# Recognition of BolA by a nanobody

Target, cell division protein BolA from Gammaproteobacteria: MESDKIKEMLASALGDCDIEVDITGNKLVLRLVSDIFEGLSQVKRQKKVYAILNDMVTSGEVHAVTMYTSTPREIGR

Starting binder, a nanobody (VHH): QVQLQESGGGLVQAGGSLRLSCAVSGITVSTNDMYWYRQAPGKQRELVAIIWANGNILYADSAKGRFTISRDNTKNTVYLQMDNLKPEDTAVYYCNADYRGEEYWGQGTQVTVSS

In silico complex, binder last:
């Protein structure tokens, strides 16, 4: 599974979001920066993304994930 | 009222195994997404594994290949089988679910892995 495809799927589902994807085999490291995370705990932020990844797990493309979520304010933007 | 209660933690030597249980009431494990998280001292709470209502499963990188999430719909219980345990797996393990917009957590069960 290629990083550009994953970025496109996440961007389509999440809207305005800065997305970095690192892939090793079927494992993902995701870094997401967006205002959509404002006011949410880290767990709630991650669960928005897990819902999208459920579709990719159905296709058999993703089996393991590590994820980091931030708002632009949290990283000085 | 939704209640989650973890059990099965303890002290184990590196290379050993433990099976955690999450007894669930107030919601049905087969129709709700169920999660295992863990939190080590000085670290943020992190995902260990998900079993979605539709039966799909996802693991954190640190758990893949060593841990297995499952559920028993008859007992309304979620399990985490942990094999080949390492000292870095030492943490409080939490069962978690969302229901009707509300977040539910168990009290946690301590897992301590000694070398």
């Amino acid at each position: 599974m290629e990083s550009d495809k994953i970025k496109e799927m996440l961007a389509s589902a999440l809207g305005d979001c800065d997305i970095e994807v690192d892939i090793t085999g079927n494992k993902l490291v995701l870094r997401l920066v967006s205002d959509i995370f404002e006011g949410l705990s880290q767990v709630k932020r991650q669960k928005k993304v897990y819902a999208i990844l459920n579709d990719m797990v159905t296709s058999g493309e993703v089996h393991a994930v590590t994820m980091y979520t931030s708002t632009p304010r949290e990283i000085g933007r | 009222q939704v209640q989650l209660q973890e059990s099965g933690g303890g002290l184990v030597q590196a290379g050993g195994s433990l099976r955690l249980s999450c007894a669930v009431s107030g919601i049905t494990v087969s129709t709700n997404d169920m999660y295992w998280y863990r939190q080590a001292p000085g670290k943020q709470r992190e995902l260990v594994a998900i079993i979605w209502a539709n039966g799909n499963i996802l693991y954190a990188d640190s758990a893949k290949g060593r841990f297995t999430i499952s559920r028993d719909n008859t007992k309304n219980t979620v399990y985490l089988q942990m094999d080949n345990l390492k000292p870095e797996d030492t943490a409080v393990y939490y069962c978690n679910a969302d229901y009707r917009g509300e977040e539910y957590w168990g009290q946690g069960t301590q897992v301590t892995v000694s070398s």

All structures and binding effects described here were computed, and none was measured. Residues are numbered sequentially along each chain, without an antibody numbering scheme.

The site on BolA combined a helical face, running from Q42 to T58, with an edge formed by V62 through T66 and the neighboring K27. In the starting model, the binder's CDR2 lay against target Y50, N54 and V57 and reached along that edge. CDR1, CDR3 and nearby framework residues met target V43, K44 and K47. Each round tested one mutation in the parent sequence, the best design up to that point.

## Round 1: I50Y

In the I50Y variant, predicted recognition of the target was poorer. Binder I50, in CDR2, had rested against target Y50, and the new tyrosine did too. Binder L58 also came to touch that ring, while binder D61 lost its backbone hydrogen bond to target V65. The larger side chain may have shifted the binder without adding a useful contact. The parent sequence was kept.

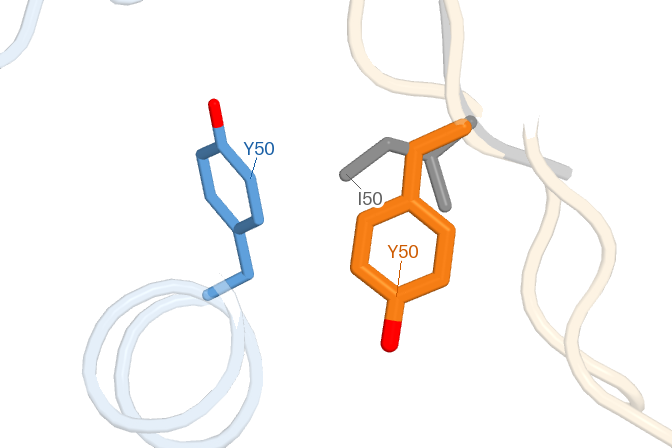
I50Y beside target Y50, with the old side chain in gray, the new one in orange and target residues in blue. Each close-up shows one of several predicted models, with close polar atoms joined by dashes; the discussion ignores those that don't recur across predictions.

## Round 2: L58V

With L58V in place, the modelled binder appeared to underperform the parent sequence, which was retained. In CDR2, L58 had lain across target V62, H63, A64 and V65. Valine gave up these contacts for one with target Y50, and binder W52 lost its packing against target V57. Although equally hydrophobic in character, valine was probably too short to span the edge.

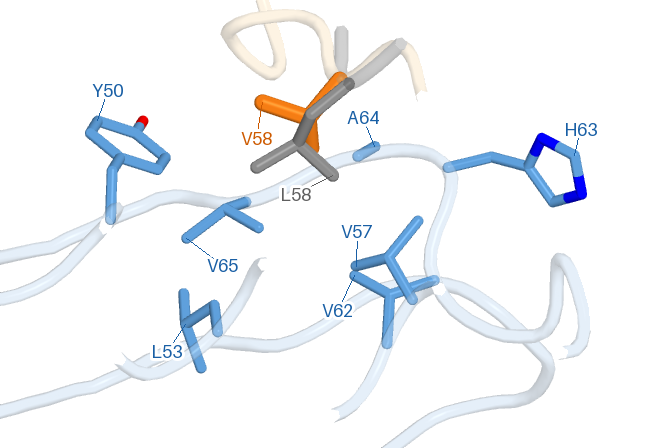
L58V among target Y50, L53, V57 and V62 through V65.

## Round 3: N96D

Introduced into the parent sequence, N96D produced no net change in predicted binding. The hydrogen bond from this CDR3 position to target K47 became a salt bridge, and binder E103 also paired with that lysine, while binder L58 lost touch with target A64. Since binder D98 already supplied a countercharge, more acid may have had little to offer. Asparagine stayed.

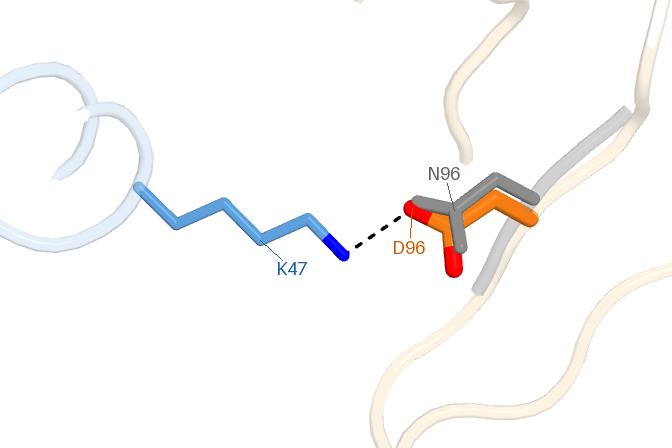
N96D beside target K47.

## Round 4: L58W

The L58W variant was predicted to bind far less strongly than the parent sequence and was discarded. No reliable bound arrangement emerged, so its contacts could not be assessed. A rigid indole plausibly demanded more room than leucine had occupied against target V62 through V65.

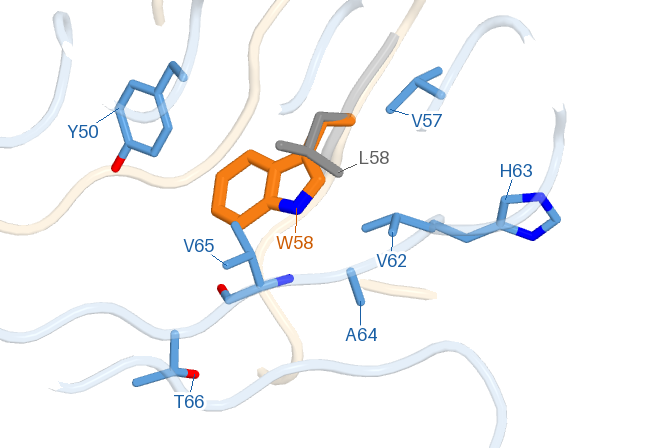
L58W laid onto the earlier design's pose, with target Y50, V57 and V62 through T66.

## Round 5: N96Y

The computed binding call for N96Y was a loss. Tyrosine exchanged the hydrogen bond to target K47 for packing against target V43. New contacts appeared elsewhere, including a hydrogen bond from binder Y37 to target Q46, but the backbone bond between binder D61 and target V65 disappeared. A short polar partner for the lysine seemed more valuable than added bulk, and N96 remained.

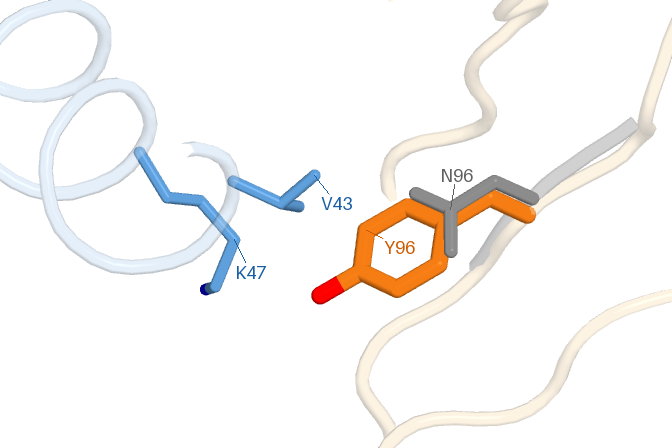
N96Y with target V43 and K47.

## Round 6: N56V

In silico, the N56V variant's affinity declined relative to the parent sequence, which stood. Binder N56, in CDR2, had hydrogen-bonded to target N54 and T58 and packed against target V57. Valine lay against target V57 and T58 but could form no side-chain hydrogen bonds. Binder L58 gained contact with target V57, and binder D61 lost its backbone bond to target V65. The branched side chain may have sat awkwardly against the helix.

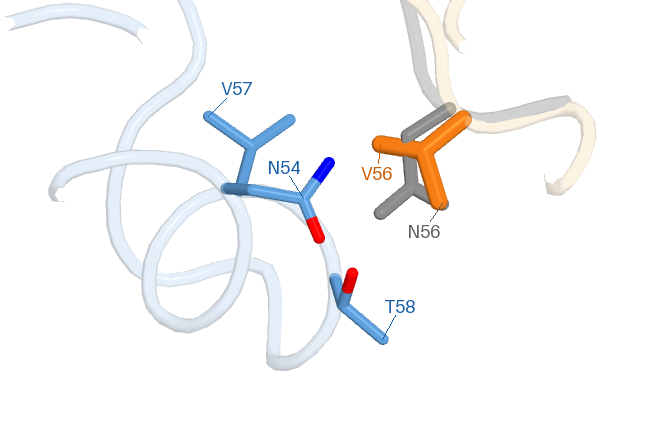
N56V facing target N54, V57 and T58.

## Round 7: N56A

In the N56A variant, predicted recognition of the target was better. Alanine also gave up the asparagine's hydrogen bonds and only grazed target N54, V57 and T58, while binder L58 gained contact with target V57. Those bonds were evidently dispensable in the model. Taken with the valine result, this suggested that a small side chain let CDR2 settle more comfortably on the helix. The N56A variant became the parent sequence.

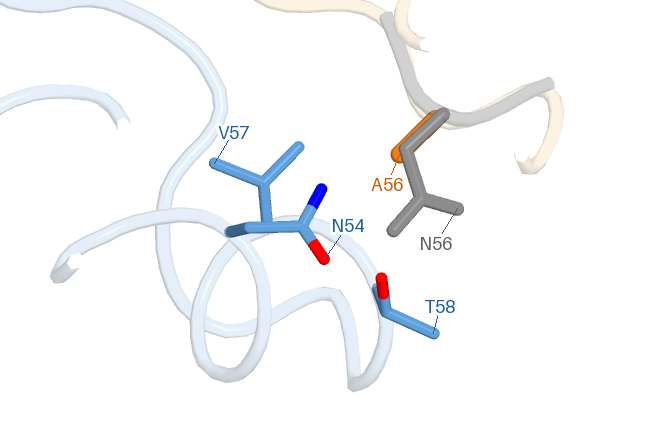
N56A facing target N54, V57 and T58.

## Round 8: D98S

With D98S in place, the binder was predicted to underperform the parent sequence. In CDR3, D98 had both packed against target K47 and formed a salt bridge with it, whereas serine offered only a hydrogen bond. Binder E103 picked up packing and a salt bridge with the lysine, apparently without making up the difference. The charge seemed best placed at position 98, and aspartate was kept.

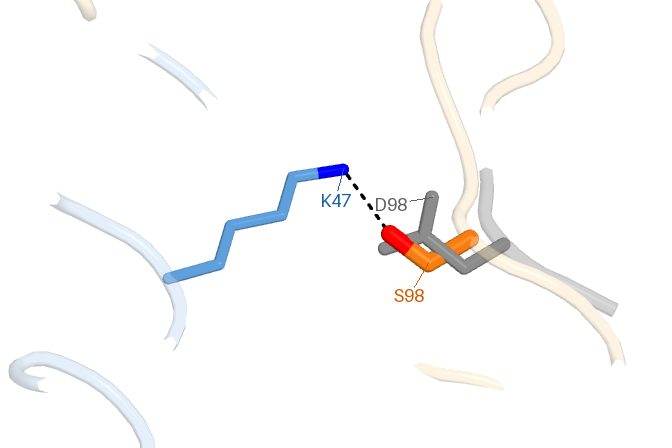
D98S beside target K47.

## Round 9: I57V

Introduced into the parent sequence, I57V left computed binding essentially unchanged. Both isoleucine and valine at this CDR2 position made only glancing contact with target V57. Trimming one carbon from such a peripheral side chain would be expected to matter little. The mutation was not carried forward.

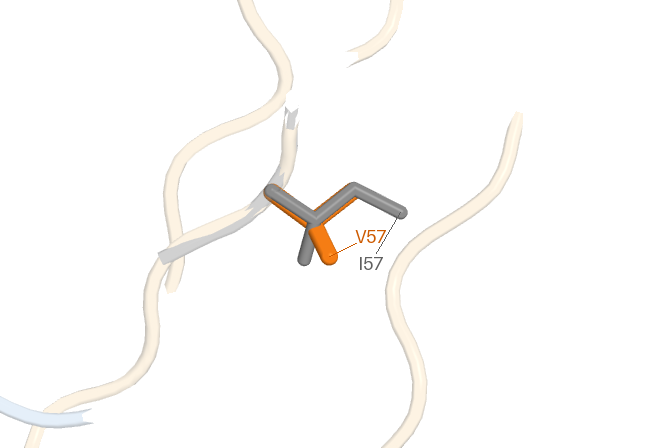
I57V, with no target residue close enough to be drawn.

## Round 10: W52H

The W52H variant seemed, in the model, to bind far less strongly than the parent sequence. Binder W52, in CDR2, had covered target Y50, N54 and V57. Histidine lost the first of these and scarcely reached the others. Binder L58 came against target Y50, and a hydrogen bond between binder N54 and target N54 was lost. The smaller, more polar ring was probably a poor cover for this largely hydrophobic patch, and it was rejected.

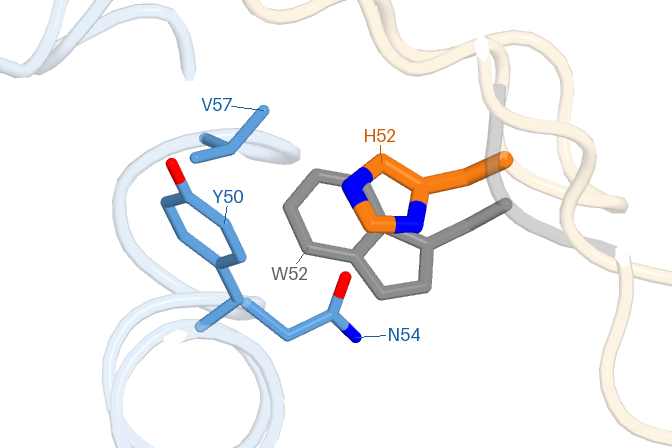
W52H with target Y50, N54 and V57.

## Round 11: W52F

The computed binding call for W52F was a gain. Phenylalanine preserved the packing against target Y50, N54 and V57, and binder A56 now rested against target V57 and T58. A nonpolar ring more compact than indole may have covered the patch while letting the neighboring loop draw closer. The new parent sequence carried W52F+N56A.

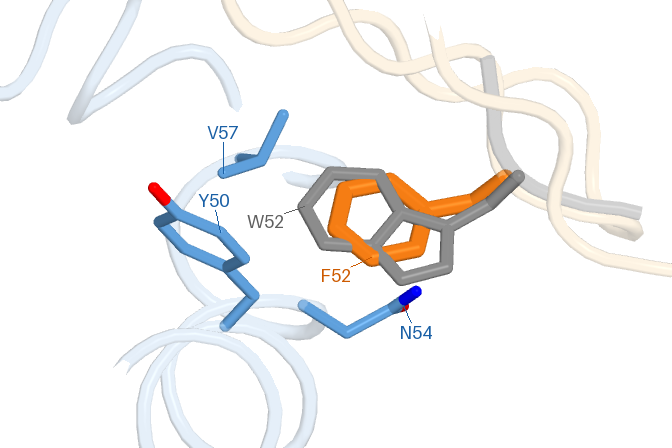
W52F with target Y50, N54 and V57.

## Round 12: I57A

In silico, the I57A variant's affinity improved over the parent sequence. Like isoleucine, alanine hardly met target V57, so direct contacts did not explain the gain. Elsewhere, binder Y35 reached target Y50, and binder K64 formed a hydrogen bond to target N26. Removing the branching that both isoleucine and valine possess may have eased the conformation of CDR2. The parent sequence became W52F+N56A+I57A.

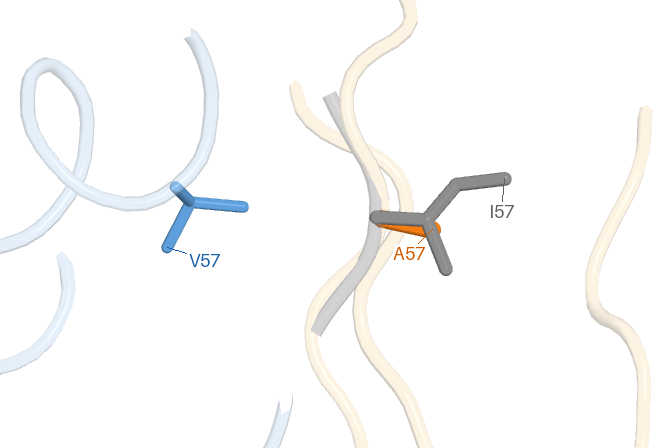
I57A near target V57.

## Round 13: Y59H

In the Y59H variant, predicted recognition was much poorer, and the mutation was dropped. The backbone of Y59, in CDR2, had hydrogen-bonded to the backbone of target H63 and V65. With histidine, only faint contact with this edge remained. Binder Y35 also lost target Y50, and binder Y37 lost target K47. Histidine has the same backbone groups, so the tyrosine side chain presumably helped hold them in position.

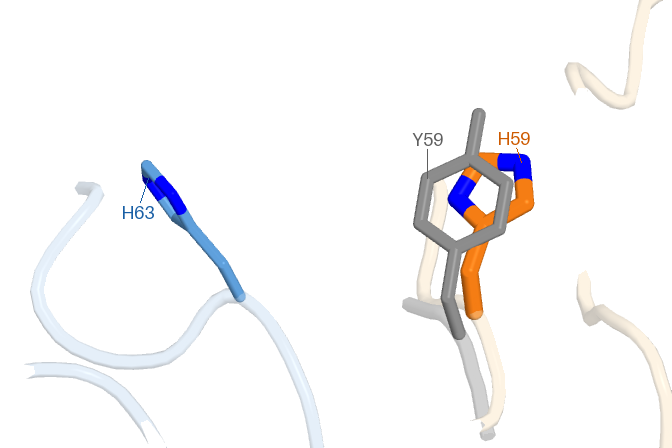
Y59H near target H63.

## Round 14: F52I

With F52I in place, the modelled binder fell far short of the parent sequence. Of the target residues that phenylalanine had covered, Y50, N54 and V57, isoleucine retained only V57. Binder L58 gained contact with target Y50 and V62, but binder Y35 lost target Y50, and the hydrogen bond between binder N54 and target N54 broke. Hydrophobicity alone seemed insufficient without a broad, flat ring. F52 stayed.

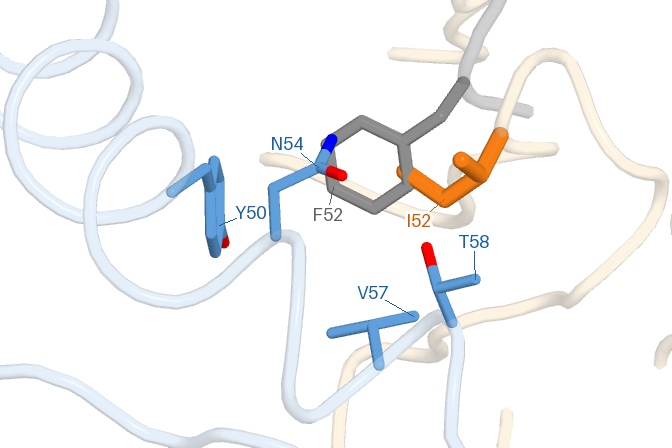
F52I with target Y50, N54, V57 and T58.

## Round 15: L58F

Introduced into the parent sequence, L58F produced a large loss in predicted binding and was not adopted. Leucine had nestled against target V57, H63, A64 and V65, but the phenylalanine variant could not be placed on the target with confidence. Together with the valine and tryptophan results, this suggested a space that needed leucine's reach yet could not accept an aromatic ring.

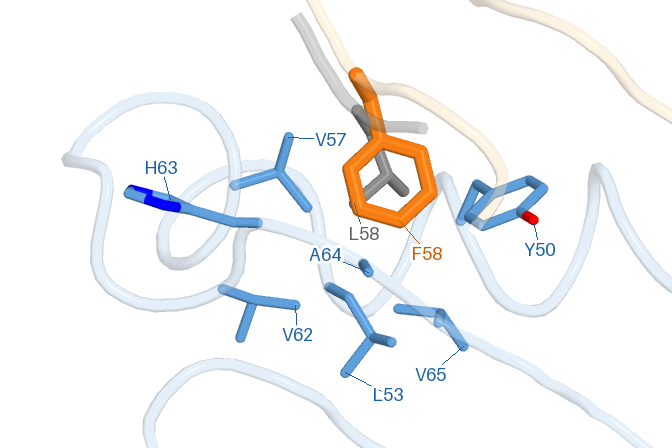
L58F among target Y50, L53, V57 and V62 through V65.

## Round 16: N96Q

The N96Q variant was predicted to bind far less strongly than the parent sequence. Glutamine kept the hydrogen bond to target K47, and the only contact lost was between binder Y35 and target Y50, which hardly explained so large a decline. Since aspartate had been tolerated and tyrosine had not, side-chain length may have been the constraint. N96 was retained.

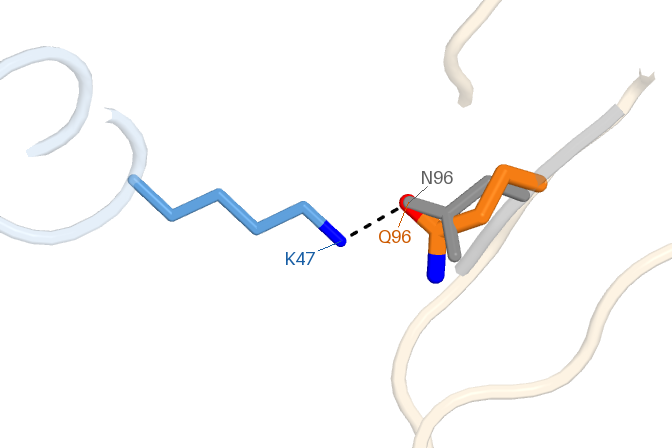
N96Q beside target K47.

## Round 17: Y35Q

The computed binding call for Y35Q was a large loss. Binder Y35, in CDR1, had packed against both K47 and Y50 of the target, and glutamine merely brushed them. Binder N54 also lost its hydrogen bond to target N54, and binder A56 its contact with target T58. The ring probably offered a surface for the lysine's aliphatic stem and the target tyrosine that a flexible amide could not replace. The parent sequence was kept.

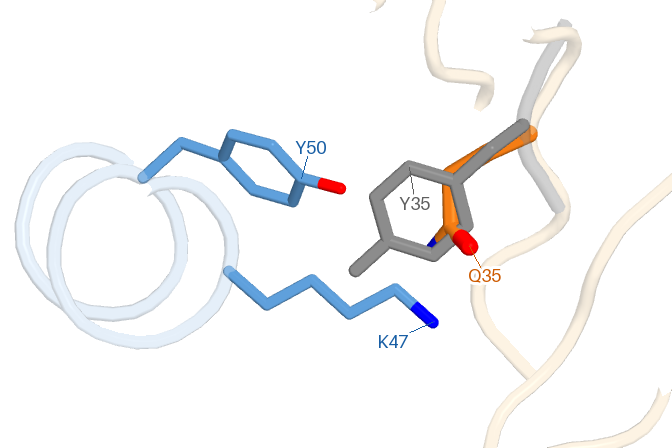
Y35Q with target K47 and Y50.

## The resulting design

The best design overall was W52F+N56A+I57A, with all three mutations reducing side-chain size in CDR2. It was predicted to bind far better than the starting nanobody, and its interface was modelled with confidence.

Final sequence: QVQLQESGGGLVQAGGSLRLSCAVSGITVSTNDMYWYRQAPGKQRELVAIIFANGAALYADSAKGRFTISRDNTKNTVYLQMDNLKPEDTAVYYCNADYRGEEYWGQGTQVTVSS

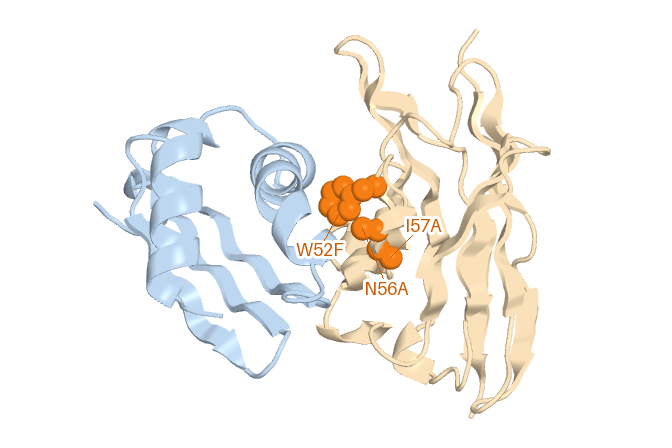
The final complex, with the target in pale blue, the binder in pale orange and side chains that differ from the start as orange spheres.

## What BolA wants from a binder

On the helical face, the predictions favored aromatic cover. Phenylalanine at binder position 52 suited target Y50, N54 and V57 better than tryptophan, while histidine and isoleucine fared badly. Tyrosine was preferred to glutamine at position 35, and isoleucine to tyrosine at position 50. Alanine was the favored residue at both 56 and 57.

Along the target's H63 to V65 edge, the models favored leucine at binder position 58 and tyrosine at 59, whose backbone paired with the target's. Target K47 was best served by aspartate at binder position 98 and a short polar side chain, asparagine or aspartate, at 96.

The changes to avoid, by these predictions, were shortening L58 or making it aromatic, lengthening N96, removing the charge of D98, placing valine at 56, and replacing the rings at 35, 52 or 59 with smaller polar side chains.